# Editing a nanobody against a Verrucomicrobiaceae monooxygenase

The target is an antibiotic biosynthesis monooxygenase from Verrucomicrobiaceae.

Target sequence: MISLLITVEVDPTRVDEFIAYITEEAADARTKEPGCRRFEISQSIDTPNHFSLAEAYDDLEALEAHRNTPHFILFKERASNGLILNKTAILGNIIDS

Starting nanobody, numbered sequentially along the chain: QVQLQQSGGGLVQAGGSLRLSCAASGRTSRIYTTGWFRQAPGKEREFVGGIGRIEDVETYADSVRGRFTISRDDAKATVYLQMNSLKPEDTAVYYCATSDSLNPTTAPEDFAIWGQGTQVTVSS

Co-folded model of the target and the binder:
């Protein structure tokens, strides 16, 4: 089982727009992807345009399947044009949960 | 078994733009990171920018941030470096390189496969 930990900095004037897009994407991932085990969204307590995504997948094949879903492709399209200012990602093996 | 073919480059005046291409062939399923590096005469090879396949996370050196953009075309197995607002300091041989590291890296030693290099010359 693998984890994908993402941080996102969002245009501060479009935070509500991002929340709408990412919550729809997270719900689709959890309900439509048999290989998606976690998709949690956190908003920074001190900096409201900063978010963390905690995702988990069965394996790298499940993550590749996620990247090819229509709902993820739609999310990427919606998040284009300056909505996301910065992003980091760390992929890891889940060794304790 | 991965091979990288670079194209683009050349001579351009300061303030101009160029687009570099890095086309991959062979067993490209193991490519998780594509990076761009540059080497000016008498200098060490330096990281310019990179893109990760898993989340398309873009990383840029401070000297190019806001001027250079990396993009990927999965259908052509090609990564592009769009260079805008070019400066004489950007003059170098540019290399694309790939890594099977699952997480982003900027260290040249983590990249196993390298393109042949292309000259970019920015005149003042």
């Amino acid at each position: 089982m693998i984890s994908l930990l993402i941080t996102v900095e969002v245009d501060p004037t479009r935070v509500d727009e991002f929340i709408a897009y990412i919550t729809e994407e997270a719900a689709d991932a959890r309900t439509k992807e048999p290989g998606c085990r976690r998709f949690e969204i956190s908003q920074s307590i001190d900096t409201p345009n900063h978010f963390s995504l905690a995702e988990a997948y069965d394996d790298l094949e499940a993550l590749e399947a996620h990247r090819n879903t229509p709902h993820f492709i739609l999310f990427k399209e919606r998040a284009s044009n300056g909505l996301i200012l910065n992003k980091t990602a760390i992929l890891g093996n889940i060794i304790d949960s | 078994q991965v091979q990288l073919q670079q194209s683009g480059g050349g001579l351009v005046q300061a303030g101009g733009s160029l687009r570099l291409s890095c086309a991959a062939s062979g067993r490209t399923s193991r490519i998780y990171t594509t990076g761009w590096f540059r080497q000016a005469p008498g200098k060490e090879r330096e990281f310019v920018g990179g893109i990760g396949r898993i989340e398309d996370v873009e990383t840029y050196a401070d000297s190019v941030r806001g001027r250079f953009t990396i993009s990927r075309d999965d259908a052509k197995a090609t990564v592009y470096l769009q260079m805008n607002s070019l400066k004489p300091e950007d003059t170098a041989v540019y290399y694309c390189a790939t890594s099977d590291s699952l997480n982003p890296t900027t260290a040249p030693e983590d990249f196993a496969i390298w393109g042949q290099g292309t000259q970019v010359t920015v005149s003042s």

All structures and binding changes described here are computed predictions, untested by experiment.

## 1. R53Y and N103V

In the binder's CDR2, Arg53 forms a salt bridge with target Glu64 and a backbone hydrogen bond to target Arg67. In CDR3, Asn103 rests against target Ile90 and Leu91, hydrogen-bonding to the latter's backbone. With R53Y and N103V, predicted affinity falls sharply. No reliable pose emerges, though valine's inability to make that side-chain bond may contribute.

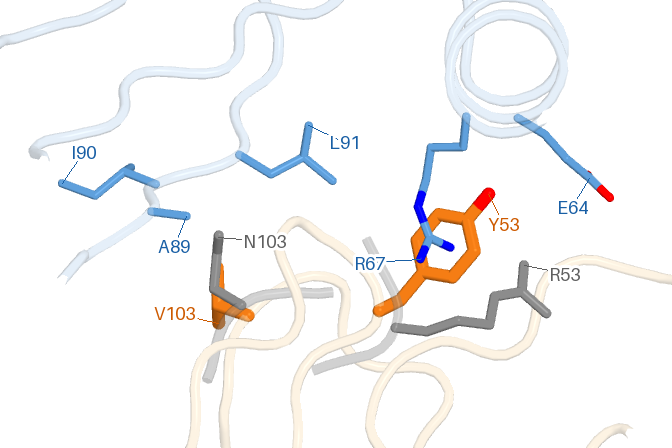
R53Y and N103V, with old side chains gray, new ones orange, and target residues, including Glu64, Arg67 and Leu91, blue. Here and below, any dashes link polar atoms that lie close in one sampled model; only those that persist from model to model count as bonds in the text.

## 2. R53N and I54W

This mutant replaces binder Arg53 and its neighbor Ile54, which contacts target Leu4 and Leu63. The predicted consequence is weakened binding. The complex cannot be modelled confidently, so lost charge and added bulk remain only possible causes.

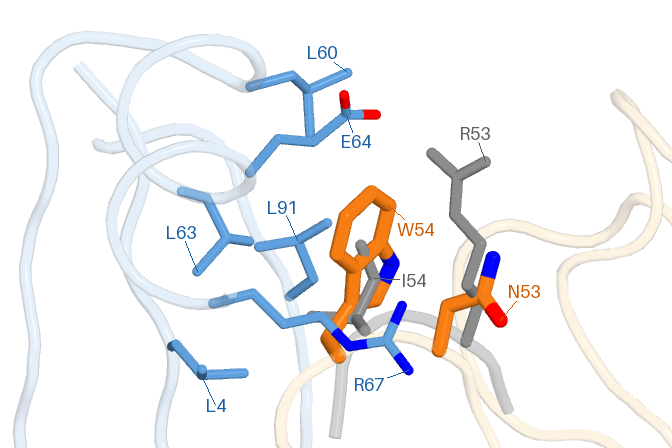
R53N and I54W near target Leu4, Leu63, Glu64 and Arg67.

## 3. R53Y and E55K

Alongside Arg53, the binder loses Glu55, which touches target Leu4, Ile6 and Ala89 and holds target Lys87 by a salt bridge and a backbone hydrogen bond. The mutant's affinity is expected to sink far below that of the parent sequence. Its pose is uncertain, but lysine could repel Lys87, even though the target's own Glu55 is nearby.

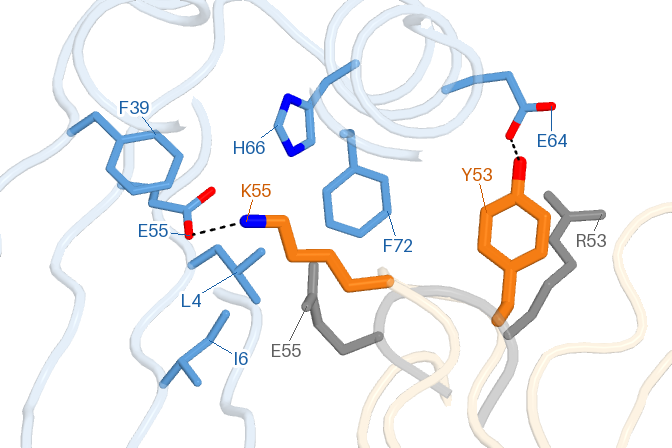
R53Y and E55K with target Leu4, Ile6, Glu55 and Glu64.

## 4. R53Q and N103M

These edits remove the binder's charged partner for target Glu64 and the amide that bonds to target Leu91. With both, computed affinity falls. No dependable structure is available, but either lost polar interaction could matter.

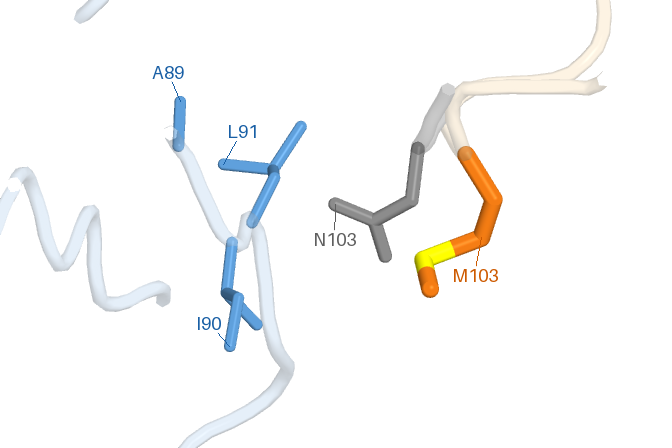
N103M beside target Ala89, Ile90 and Leu91.

## 5. I54H and L102H

Histidines replace binder Ile54, which meets target Leu4 and Leu63, and binder Leu102, which meets target Leu60 and Leu91. The modelled consequence is greatly weakened binding, so the starting design remains the parent sequence. The binder's placement is unresolved; polar rings plausibly suit these leucines poorly.

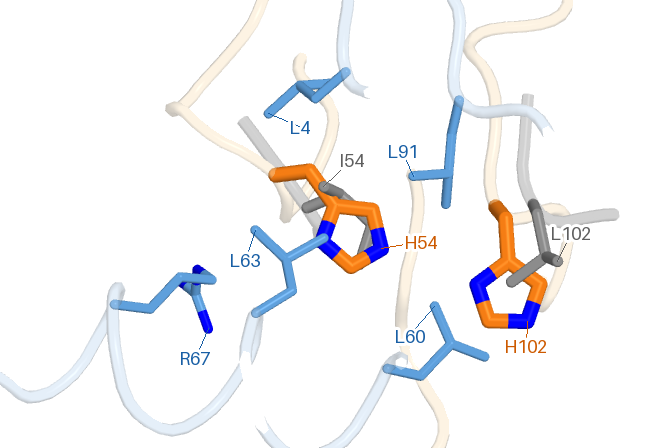
I54H and L102H among target Leu4, Leu60, Leu63 and Leu91.

## 6. G52A and P108R

Neither Gly52 in the binder's CDR2 nor Pro108 in its CDR3 contacts the target consistently. The mutant's affinity is predicted to rise above that of the parent sequence, and both edits are carried forward.

The new residues also lack lasting contacts, while binder Ile54 loosens from target Leu63 and binder Val57 from target Lys87. The contacts do not explain the gain, although alanine might restrain the loop.

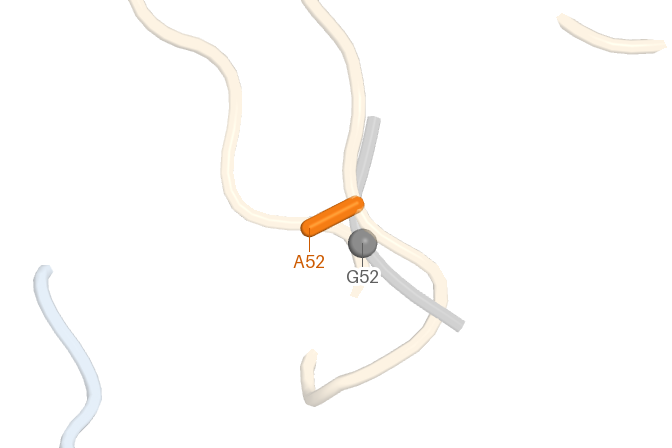
G52A, with no target residue close enough to draw.

## 7. R53Y and S101R

Binder Arg53 now pairs with target Glu64 while lying against the similarly charged target Arg67; binder Ser101 has no stable partner. With R53Y and S101R, predicted affinity rises, and this mutant becomes the parent sequence.

Tyr53 hydrogen-bonds to both target residues, rests against Arg67 and makes a backbone hydrogen bond to it. A neutral, polar ring may relieve repulsion, though binder Arg101, without steady contacts, could contribute indirectly. The result suggests that mutants 1 and 3 suffer from their other edits, although their background also differs.

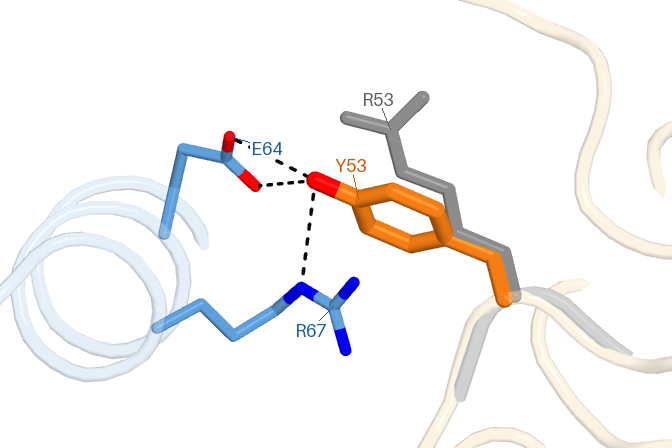
R53Y beside target Glu64 and Arg67.

## 8. Y53P and D56K

Binder Tyr53 links target Glu64 and Arg67, and binder Asp56 forms a salt bridge with target Lys76. The predicted consequence of Y53P and D56K is much weaker binding. Proline only grazes Arg67, and the new lysine finds no lasting partner. Lost hydrogen bonds and the reversed charge may both count.

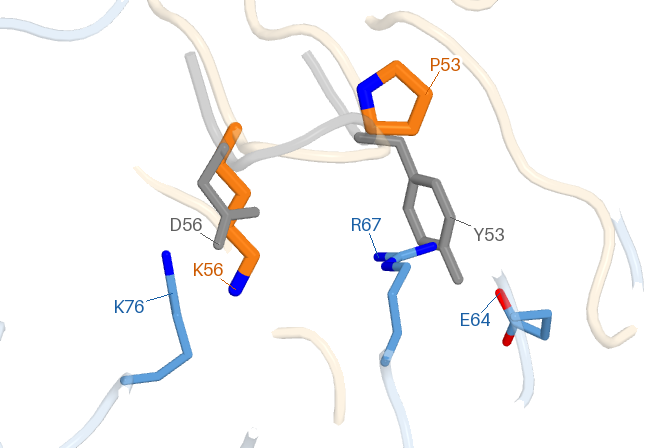
Y53P and D56K with target Glu64, Arg67 and Lys76.

## 9. Y53R and I54F

Binder Tyr53 reverts to arginine, and Ile54, now only brushing target Leu4, Leu63 and Ala89, becomes phenylalanine. Affinity is expected to sink far below that of the parent sequence.

Arginine regains the salt bridge to target Glu64, but again puts positive charge near target Arg67. Phenylalanine presses on target Leu63 and Glu64, while binder Glu55 loses its contact with target Ile6 and its salt bridge to target Lys87. The larger ring may displace the loop.

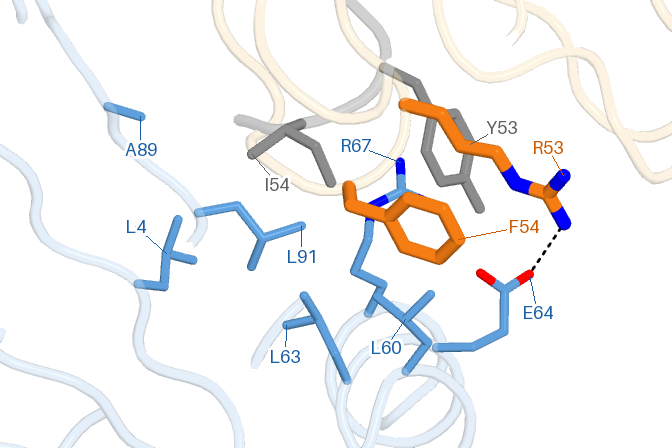
Y53R and I54F near target Leu63, Glu64 and Arg67.

## 10. E55Q and P104Y

Binder Glu55 engages target strand residues Leu4, Ile6, Lys87 and Ala89, whereas binder Pro104 just reaches Ala89. With E55Q and P104Y, computed affinity falls.

Glutamine keeps only Ala89, bonding to its backbone, and tyrosine adds little contact. New interactions through binder Ile54 and Asp56 apparently fail to compensate, perhaps because the salt bridge to Lys87 is gone.

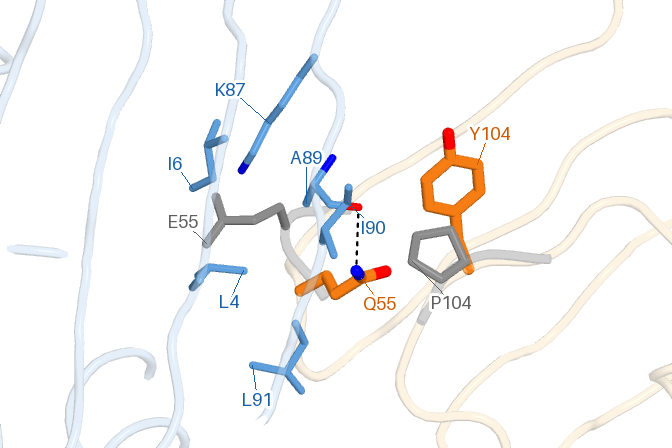
E55Q and P104Y with target Leu4, Ile6, Lys87 and Ala89.

## 11. Y53L and N103I

Binder Tyr53 and Asn103 supply hydrogen bonds to target Glu64, Arg67 and Leu91. The modelled consequence of Y53L and N103I is severely weakened binding. No trustworthy pose results, but hydrocarbon side chains cannot make those bonds, which offers a likely reason.

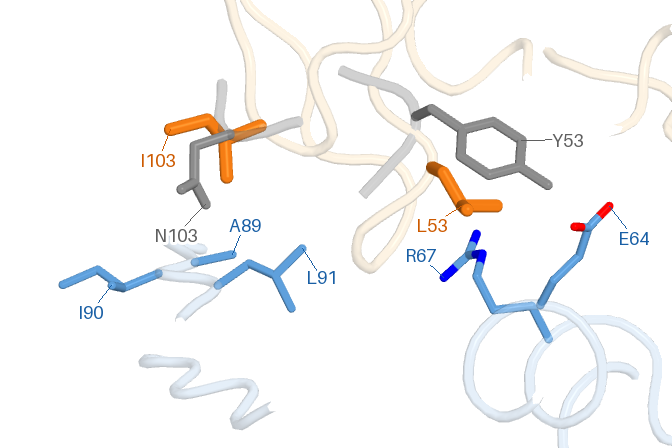
Y53L and N103I near target Glu64, Arg67, Ile90 and Leu91.

## 12. Y53I and I54P

This mutant replaces binder Tyr53, bonded to target Glu64 and Arg67, and the lightly engaged Ile54 beside it. Its predicted affinity drops far below that of the parent sequence. Both new residues merely skim Arg67. Losing tyrosine's bonds probably hurts, and proline may distort CDR2.

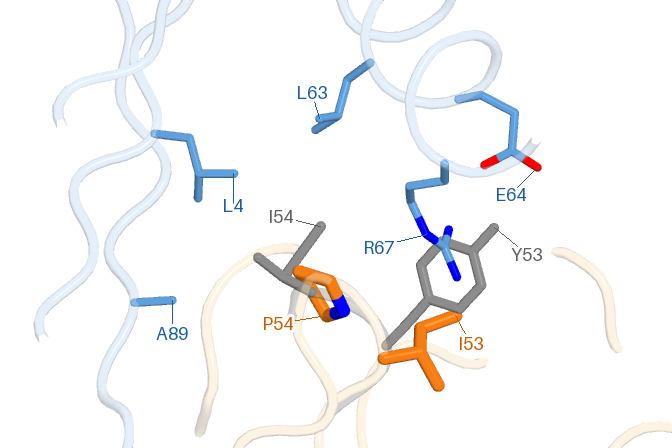
Y53I and I54P with target Leu4, Leu63, Glu64 and Arg67.

## 13. N103K and P104M

Binder Asn103 lies along the target strand at Ile90 and Leu91, with binder Pro104 grazing target Ala89. With N103K and P104M, modelled affinity falls steeply.

Lysine scarcely reaches Ala89, methionine has no steady contact, and the binder shifts. Its Glu55 loses target Leu4 and Ile6 and the backbone bond to target Lys87, suggesting that this stretch of CDR3 helps position CDR2.

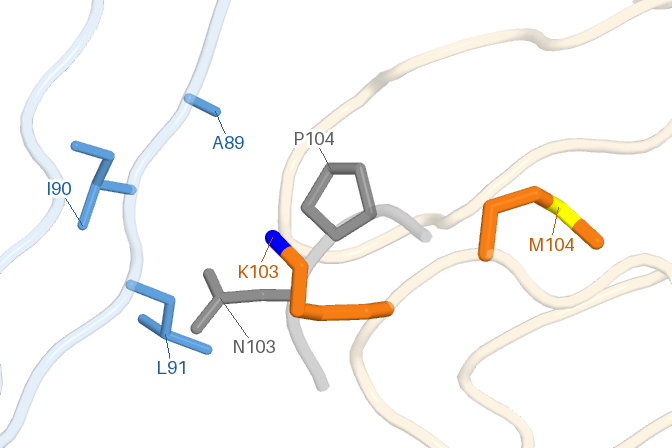
N103K and P104M beside target Ala89, Ile90 and Leu91.

## 14. Y53F and N103D

These edits remove the hydroxyl of binder Tyr53, which faces target Glu64 and Arg67, and turn binder Asn103, bonded to target Leu91, into an acid. The predicted consequence is greatly weakened binding.

Phenylalanine retains only the backbone bond to Arg67, and aspartate hardly meets Leu91, although binder Tyr32 gains a hydrogen bond to Glu64. Both edits roughly preserve shape while removing a hydrogen-bond donor, so polar chemistry probably matters at one or both sites.

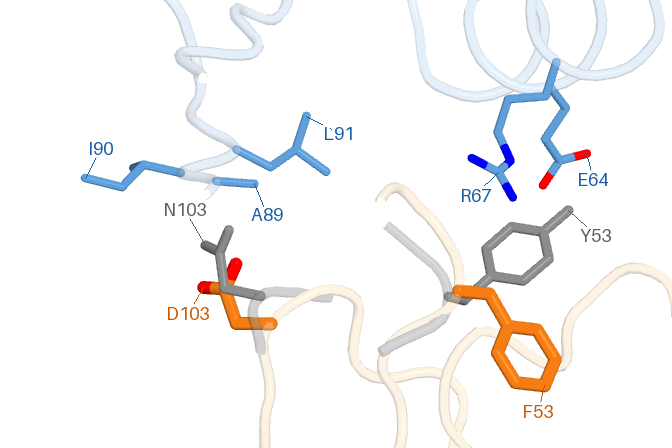
Y53F and N103D with target Glu64, Arg67, Ile90 and Leu91.

## 15. Y53K and D56Q

Binder Tyr53 and Asp56 engage target helix residues Glu64, Arg67 and Lys76. The Y53K, D56Q mutant's affinity is expected to sink below that of the parent sequence. The new lysine keeps just the backbone bond to Arg67, and glutamine only brushes Lys76. The lost polar interactions seem to outweigh renewed packing of binder Ile54 against target Leu4.

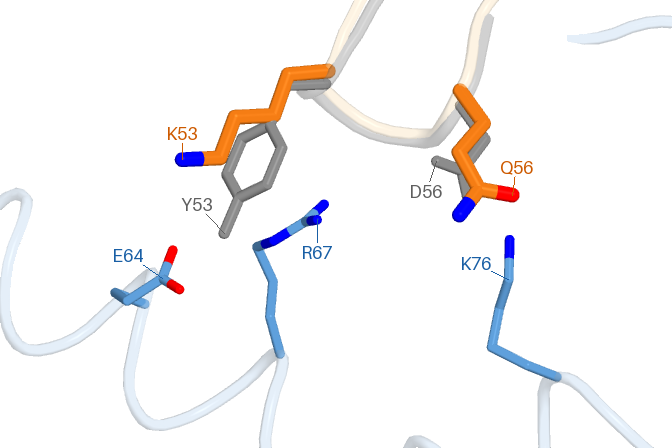
Y53K and D56Q near target Glu64, Arg67 and Lys76.

## 16. R30S and A112S

Arg30 in the binder's CDR1 and Ala112 in its CDR3 make no persistent target contact. With R30S and A112S, predicted affinity rises, and both edits are kept. Neither serine engages the target steadily, so the contacts leave this gain unexplained.

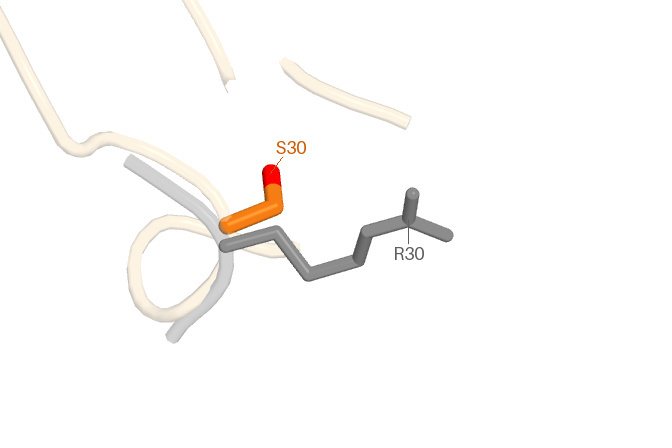
R30S, with no target residue near enough to show.

## The final design and what the target wants

Mutant 16 is the best overall. It carries R30S, G52A, R53Y, S101R, P108R and A112S, and is predicted to bind far better than the starting nanobody.

Final sequence: QVQLQQSGGGLVQAGGSLRLSCAASGRTSSIYTTGWFRQAPGKEREFVGGIAYIEDVETYADSVRGRFTISRDDAKATVYLQMNSLKPEDTAVYYCATSDRLNPTTAREDFSIWGQGTQVTVSS

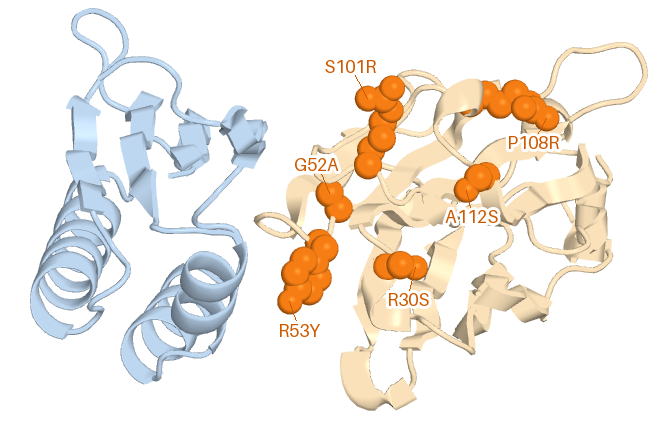
The final complex, with the target pale blue, the binder pale orange and side chains that differ from the start as orange spheres.

In the binder's CDR2, the predictions favor tyrosine at 53, hydrogen-bonding to target Glu64 and Arg67, and acidic residues at 55 and 56, paired with target Lys87 and Lys76 respectively. Binder Val57, never varied, adds packing against target Lys87 and Thr88. In CDR3, they favor hydrophobic leucine at 102, against target Leu60 and Leu91, and asparagine at 103, bonding to the backbone of that Leu91.

They disfavor mutants that remove these hydrogen bonds, neutralize or reverse the acids, or place a ring at binder position 54. Because every mutant carries two edits, these individual preferences remain inferences. Five of the six retained edits lack steady target contacts, so the predictions also favor exploring nearby loop positions while preserving the polar interactions.